Antibody substitutions at the surface of an archaeal tetraphosphatase

The surface this antibody Fv covers on archaeal bis(5'-nucleosyl)-tetraphosphatase [asymmetrical] consists largely of strands and loops, with aromatic side chains lying among charged ones. Every structure and every effect of a substitution described here is computed, not measured.

Target sequence: MPQEHSVGIILFNKDQYLLLRYVSGHWGYVKGNVEGNETPEETARRELKEETGITTVFFVKGFLESEGYFYKKEGNTVHKQVEYFLGETQETQVTLSKEHKDFAWLSYQEAINRLSFAAGKELLQKAEKFKKYQ

Starting design: VH: QVQLVQSGAEVKKPGASVKVSCKASGYTSTNDAFHWVRQAPGQGLEWMGYIDISSGETSYHQNFKDRVTMTRDTSISTAYMELSRLRSDDTAVYYCARSLEDLEVPNLFVIWGQGTTVTVSS VL: DIVMSQSPSSLSASVGDRVTITCKSSQSIYDRDHHNDFLAWYQQKPGKSPKLLIYWADSRESGVPDRFSGSGSGTDFTLTISSLQPEDFATYYCQQYLYDPTFGQGTKLEIK

Predicted complex (target, then binder):
Amino acid sequence: MPQEHSVGIILFNKDQYLLLRYVSGHWGYVKGNVEGNETPEETARRELKEETGITTVFFVKGFLESEGYFYKKEGNTVHKQVEYFLGETQETQVTLSKEHKDFAWLSYQEAINRLSFAAGKELLQKAEKFKKYQ
Amino acid sequence: QVQLVQSGAEVKKPGASVKVSCKASGYTSTNDAFHWVRQAPGQGLEWMGYIDISSGETSYHQNFKDRVTMTRDTSISTAYMELSRLRSDDTAVYYCARSLEDLEVPNLFVIWGQGTTVTVSS
Amino acid sequence: DIVMSQSPSSLSASVGDRVTITCKSSQSIYDRDHHNDFLAWYQQKPGKSPKLLIYWADSRESGVPDRFSGSGSGTDFTLTISSLQPEDFATYYCQQYLYDPTFGQGTKLEIK
Repeated sequence: MPQEHSVGIILFNKDQYLLLRYVSGHWGYVKGNVEGNETPEETARRELKEETGITTVFFVKGFLESEGYFYKKEGNTVHKQVEYFLGETQETQVTLSKEHKDFAWLSYQEAINRLSFAAGKELLQKAEKFKKYQ
Repeated sequence: QVQLVQSGAEVKKPGASVKVSCKASGYTSTNDAFHWVRQAPGQGLEWMGYIDISSGETSYHQNFKDRVTMTRDTSISTAYMELSRLRSDDTAVYYCARSLEDLEVPNLFVIWGQGTTVTVSS
Repeated sequence: DIVMSQSPSSLSASVGDRVTITCKSSQSIYDRDHHNDFLAWYQQKPGKSPKLLIYWADSRESGVPDRFSGSGSGTDFTLTISSLQPEDFATYYCQQYLYDPTFGQGTKLEIK
């Protein structure tokens, strides 16, 4: 079964998490495909800058979690996997790319309620736990 | 096995409002958007907007945003669409529809209600 | 809004015929994250609600007969019925779902 990998960031400032609203209307995280010979960290920083304009992020060591989903193309089932860093920023100003139509900085509980898909909620639960036990 | 069951047909006069209900049965989800799509006689399908039943968040198509209100009652898994200041060209079948969470494609309409006929005539 | 243009508006065909319906979007509906075109086909019989046939341009929904197939990419898409059956009388709609949903005008399929 073919696989594809992308990288994302669960980004926080203090007690608030950044969520983005995609043009389809759903809420999720910063993410994107690896380009060229990038490391996952390089992809994460590039996508963060491209999607939000944020350039300073500190990755929380030891957190790397994933979500996956399947799609079909030309008779093949493909597994898409997105691996997420947990990152902290002091930059809260967001400049959206054309792929997104809104953003919000939300408390944990607000973000859990806002996320459109169960997989995204599960990731945030893991991130919140991880933050607490640092 | 999930079904969407809509309220019955309505006859209204111009200037009135109509409120259509859509109840999900056989499955409960607090994370699904309920979309509303209408179809005038002999015409195609026209998306009106959605409500996210868990958060209450709405998004309305520009053509309806000044006249439509979508609400929900999570205790009975029911979404509502109210269209005000009705005109004769609002005569249509009104459908509710929703996607499946497993596909993570919120605007794909996998499950449709049976439709509610609204007739607006003087 | 993304405009979806279907062709033809209507057609007549006989049982056993191969039928092709086209749909064109006003801009690309390909999504890089899903590596798929966000194009669906629906069948609607008189007095009934629409029924999903095809999603991601070429994926058949569960329970849809093998004679229905979808193809295309980017902006140009095709629904094919390989051997028309009497129960295939209907109107067919394409829809993009990458953005706020929009539908084609419909193609009415009548049996001679």

Numbering runs sequentially along each chain. Each trial modifies the incumbent, the best design so far.

1. When you change light-chain His34 to Tyr, predicted affinity falls. In CDR-L1, the histidine rests against target Tyr69. The variant cannot be placed reliably on the target, so a poor fit for the larger ring is only an inference.

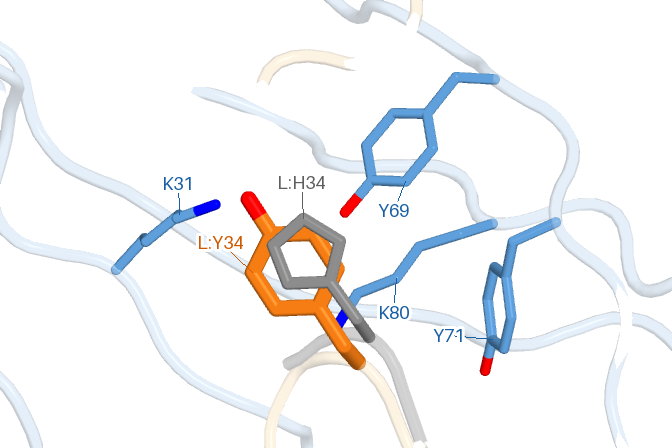
Light-chain His34 to Tyr, with the old side chain gray, the new one orange, and target Lys31, Tyr69, Tyr71 and Lys80 blue. In every panel, a dashed line is a polar contact in that particular model; the text goes by what most predictions agree on, which may be fewer bonds.

2. For light-chain Asp37 to Glu, predicted affinity is essentially unaltered. Neither acid makes a lasting target contact from this CDR-L1 position. Nearby, light-chain Arg32 gains a salt bridge to target Glu99, without evident benefit. The incumbent stays.

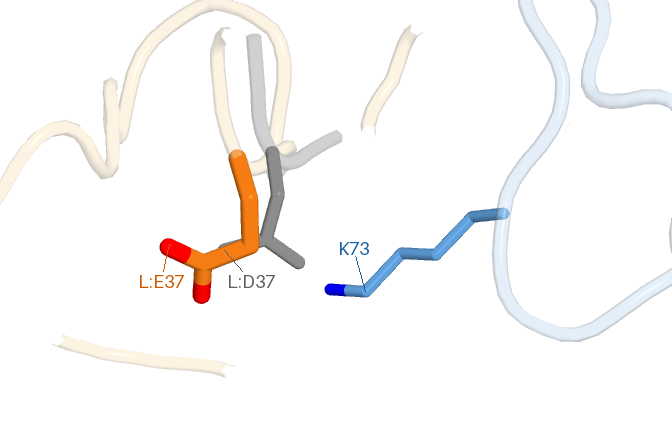
Light-chain Asp37 to Glu, shown with target Lys73.

3. My read on heavy-chain Ser54 to Tyr is a loss in predicted affinity. This CDR-H2 serine only grazes target Asn113. A bulky ring may crowd the spot, but the variant gives no dependable complex to confirm that.

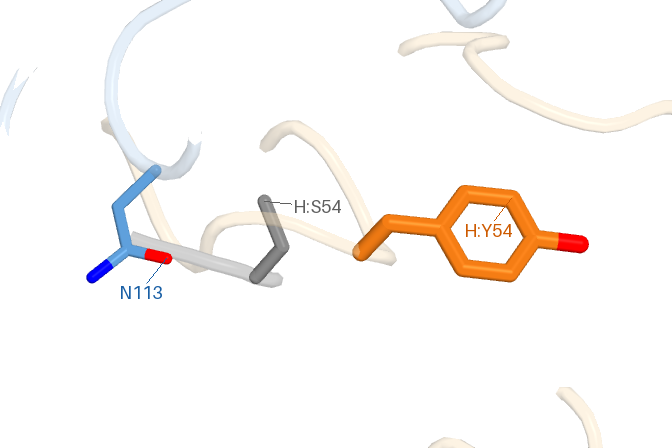
Heavy-chain Ser54 to Tyr, shown with target Asn113.

4. When you combine heavy-chain Glu104 to Gly with light-chain Asn36 to Thr, modelled affinity falls. The CDR-H3 glutamate lies against target Phe117, close to the like charge of target Glu67, while the CDR-L1 asparagine hydrogen-bonds to the backbone of target Lys72. The variant's placement is uncertain, and neither substitution can be blamed alone.

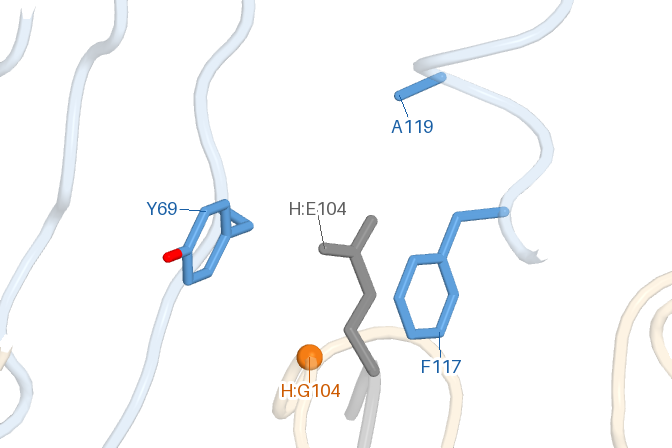
Heavy-chain Glu104 to Gly, shown with target Tyr69, Phe117 and Ala119.

5. For light-chain Asn36 to Gln, expected affinity is about unchanged. The longer amide gives up the hydrogen bond to target Lys72 and leans on target Tyr71 instead, plausibly an even trade. The starting design remains the incumbent.

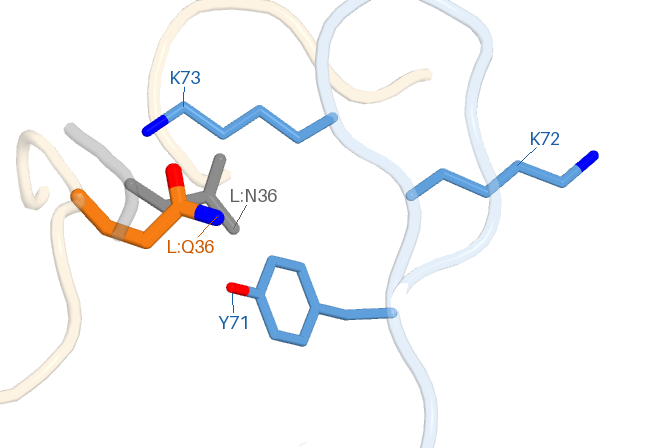
Light-chain Asn36 to Gln, shown with target Tyr71, Lys72 and Lys73.

6. I read heavy-chain Asn31 to Ser with light-chain Asp100 to Arg as a predicted loss in affinity. The CDR-H1 asparagine only brushes target Ser116 and Lys121, whereas the CDR-L3 aspartate forms a salt bridge with target Lys101. Charge reversal is the natural suspect, but it is not tested alone, and no reliable complex emerges.

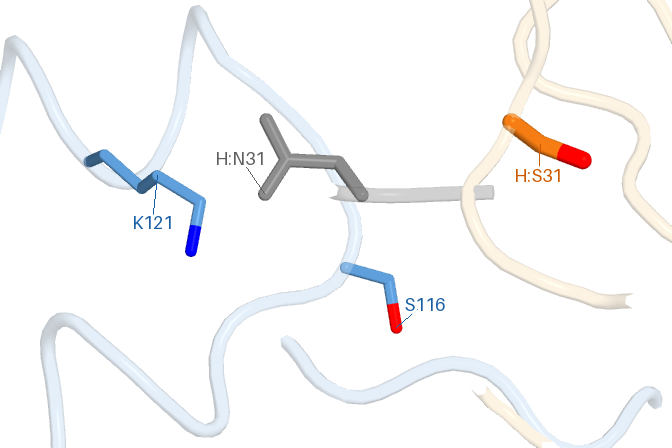
Heavy-chain Asn31 to Ser, laid onto the incumbent's pose, with target Ser116 and Lys121.

7. When you change heavy-chain Glu104 to Gln, predicted affinity rises sharply. Glutamine keeps the contact with target Phe117, adds one with target Tyr69, and brings no negative charge toward target Glu67. The likely lesson is to relieve repulsion while preserving packing, which glycine could not supply. This variant becomes the incumbent.

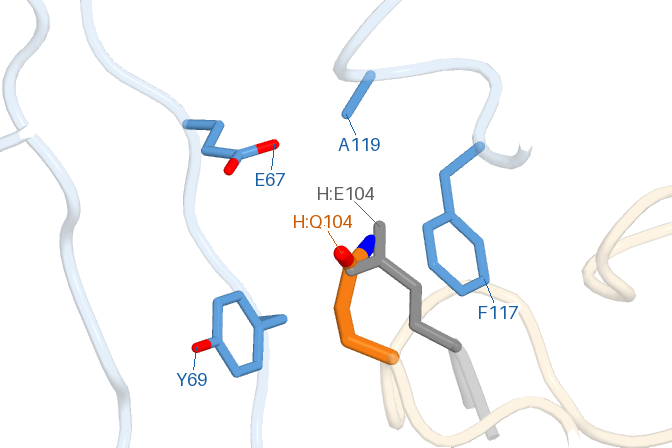
Heavy-chain Glu104 to Gln, shown with target Glu67, Tyr69, Phe117 and Ala119.

8. For heavy-chain Tyr50 to Ile with heavy-chain Leu103 to Tyr, computed affinity is essentially unaltered. In CDR-H2, isoleucine loses the hydrogen bonds to target Arg21 and the target Gly25 backbone. In CDR-H3, leucine skims target Phe70, and its replacement finds no steady partner. Contacts gained elsewhere may compensate. Neither substitution is kept.

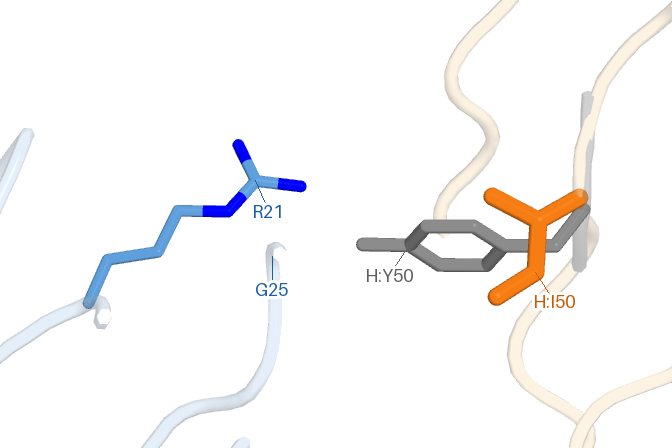
Heavy-chain Tyr50 to Ile, shown with target Arg21 and Gly25.

9. My read on heavy-chain Ser55 to Tyr is no real difference in predicted affinity. The CDR-H2 serine scarcely reaches target Asn113 and Arg114; tyrosine presses against both and hydrogen-bonds to the arginine. However, heavy-chain Glu101 loses contacts with target Ala118 and Ala119, perhaps cancelling the gain. The incumbent stands.

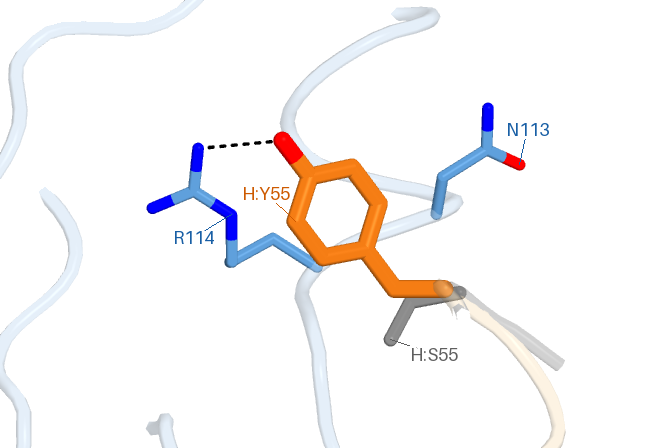
Heavy-chain Ser55 to Tyr, shown with target Asn113 and Arg114.

10. When you combine heavy-chain Asp52 to Ser with heavy-chain Pro106 to Asp, expected affinity falls. The CDR-H2 position makes only marginal contact either way. The CDR-H3 proline nestles against target Ser24, His26 and Phe117, of which aspartate retains only His26. Lost packing is a plausible cause, although the substitutions are not separated.

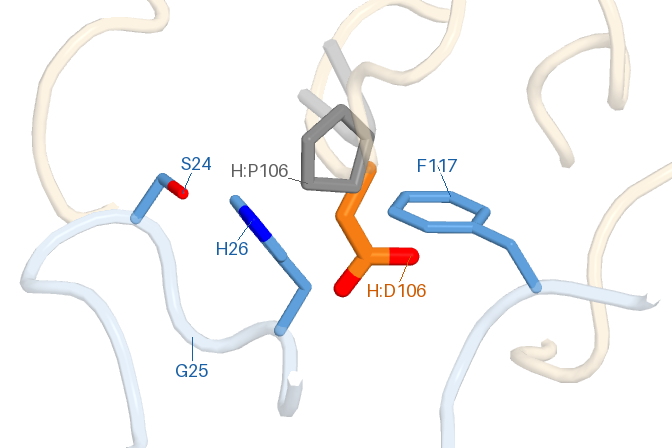
Heavy-chain Pro106 to Asp, shown with target Ser24, Gly25, His26 and Phe117.

11. For heavy-chain Gln104 to Leu with heavy-chain Asn107 to Gln, predicted affinity is severely compromised. In the incumbent's CDR-H3, the glutamine meets target Tyr69 and Phe117, and the asparagine hydrogen-bonds to the target Ser24 backbone. Lost polarity or added length could matter, but without a trustworthy complex the cause stays open.

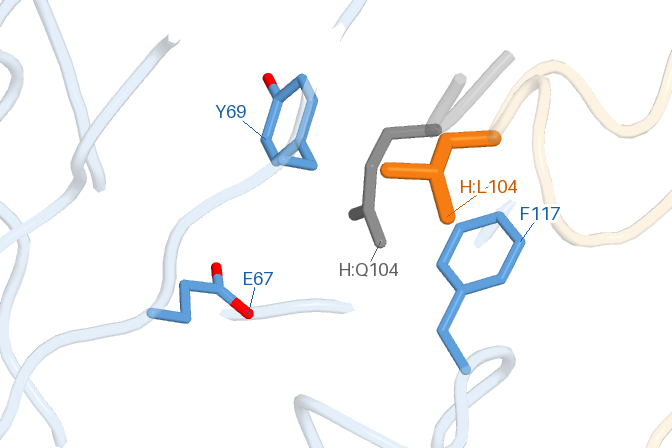
Heavy-chain Gln104 to Leu, shown with target Glu67, Tyr69 and Phe117.

12. I read light-chain Leu98 to Tyr as a gain in predicted affinity. The CDR-L3 leucine hardly reaches target Val23 and Ser24. Tyrosine settles against the valine, and its backbone hydrogen-bonds to the serine's, suggesting a better-seated loop. Heavy-chain Gln104 also gains a hydrogen bond to target Glu67. The substitution is carried forward.

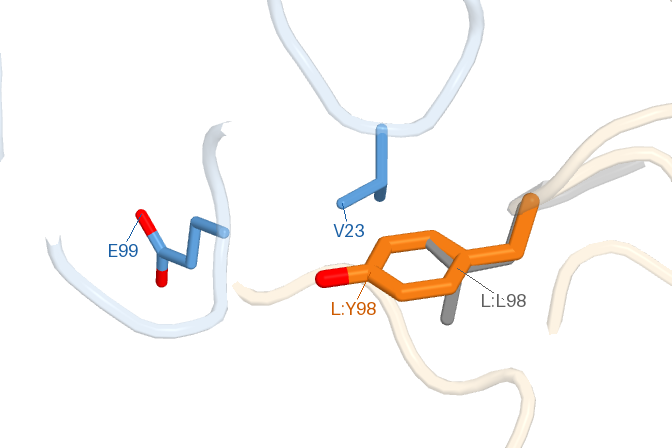
Light-chain Leu98 to Tyr, shown with target Val23 and Glu99.

13. For light-chain Asp33 to His with light-chain Asn36 to Thr, modelled affinity is improved. Histidine keeps this CDR-L1 position's backbone hydrogen bond to target Lys80, adds hydrogen bonds to target Tyr69 and Glu99, and lies against target Lys31. Threonine exchanges asparagine's hydrogen bond to target Lys72 for packing. Credit belongs to the pair, and both enter the incumbent.

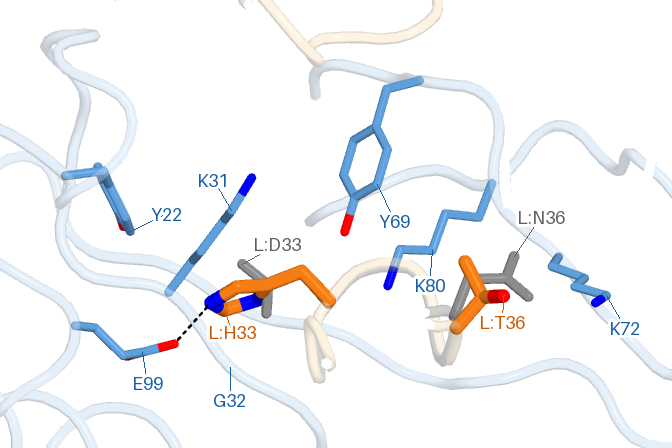
Light-chain Asp33 to His and Asn36 to Thr, shown with target Lys31, Tyr69, Lys72, Lys80 and Glu99.

14. When you combine heavy-chain Tyr50 to Asp with light-chain His34 to Ile, predicted affinity falls steeply. The tyrosine hydrogen-bonds to target Arg21 and Gly25; the histidine contacts target Tyr69 and Tyr71 and pairs backbones with target Lys72. Trials 1 and 8 cast suspicion on losing the histidine, but the aspartate may also hurt, and the variant has no dependable placement.

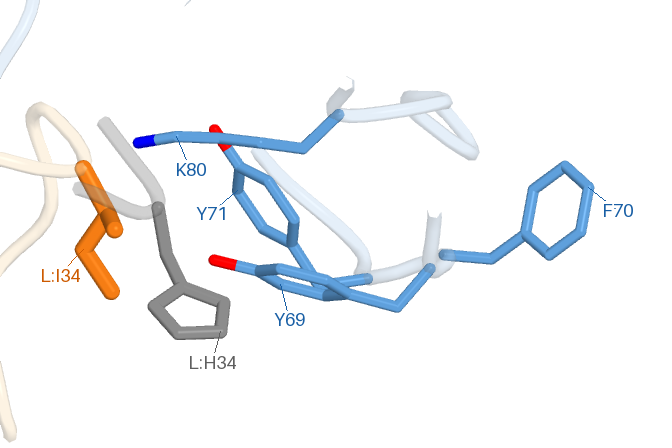
Light-chain His34 to Ile, shown with target Tyr69, Phe70, Tyr71 and Lys80.

The best design comes from trial 13 and is predicted to bind far better than the start. It carries heavy-chain Glu104 to Gln and light-chain Asp33 to His, Asn36 to Thr and Leu98 to Tyr.

Final design: VH: QVQLVQSGAEVKKPGASVKVSCKASGYTSTNDAFHWVRQAPGQGLEWMGYIDISSGETSYHQNFKDRVTMTRDTSISTAYMELSRLRSDDTAVYYCARSLEDLQVPNLFVIWGQGTTVTVSS VL: DIVMSQSPSSLSASVGDRVTITCKSSQSIYDRHHHTDFLAWYQQKPGKSPKLLIYWADSRESGVPDRFSGSGSGTDFTLTISSLQPEDFATYYCQQYYYDPTFGQGTKLEIK

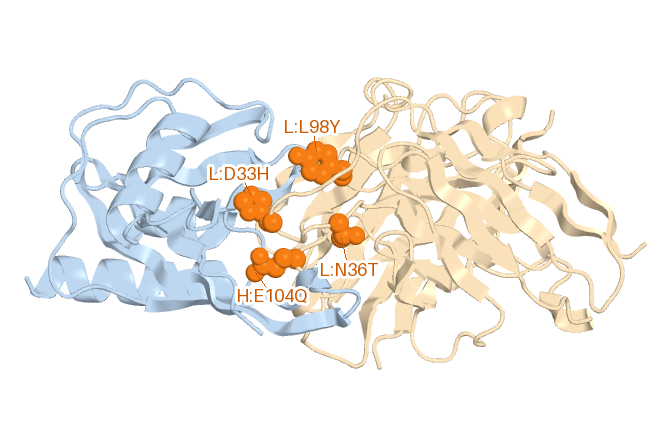
The final complex, with the target pale blue, the binder pale orange, and side chains that differ from the start as orange spheres.

The predictions favor a neutral, polar side chain at heavy-chain position 104, able to pack against target Tyr69 and Phe117 and hydrogen-bond to target Glu67. They also favor tyrosine at light-chain position 98, against target Val23, and the pairing of light-chain His33 and Thr36 along the target's strands.

Light-chain His34 is worth preserving beside the target's tyrosines. On the less certain evidence of paired substitutions, so are heavy-chain Pro106 for packing, heavy-chain Asn107 for its hydrogen bond, and light-chain Asp100 for its salt bridge. The predictions argue against an acid beside target Glu67, a bulky ring at heavy-chain position 54 and, more tentatively, a positive charge facing target Lys101.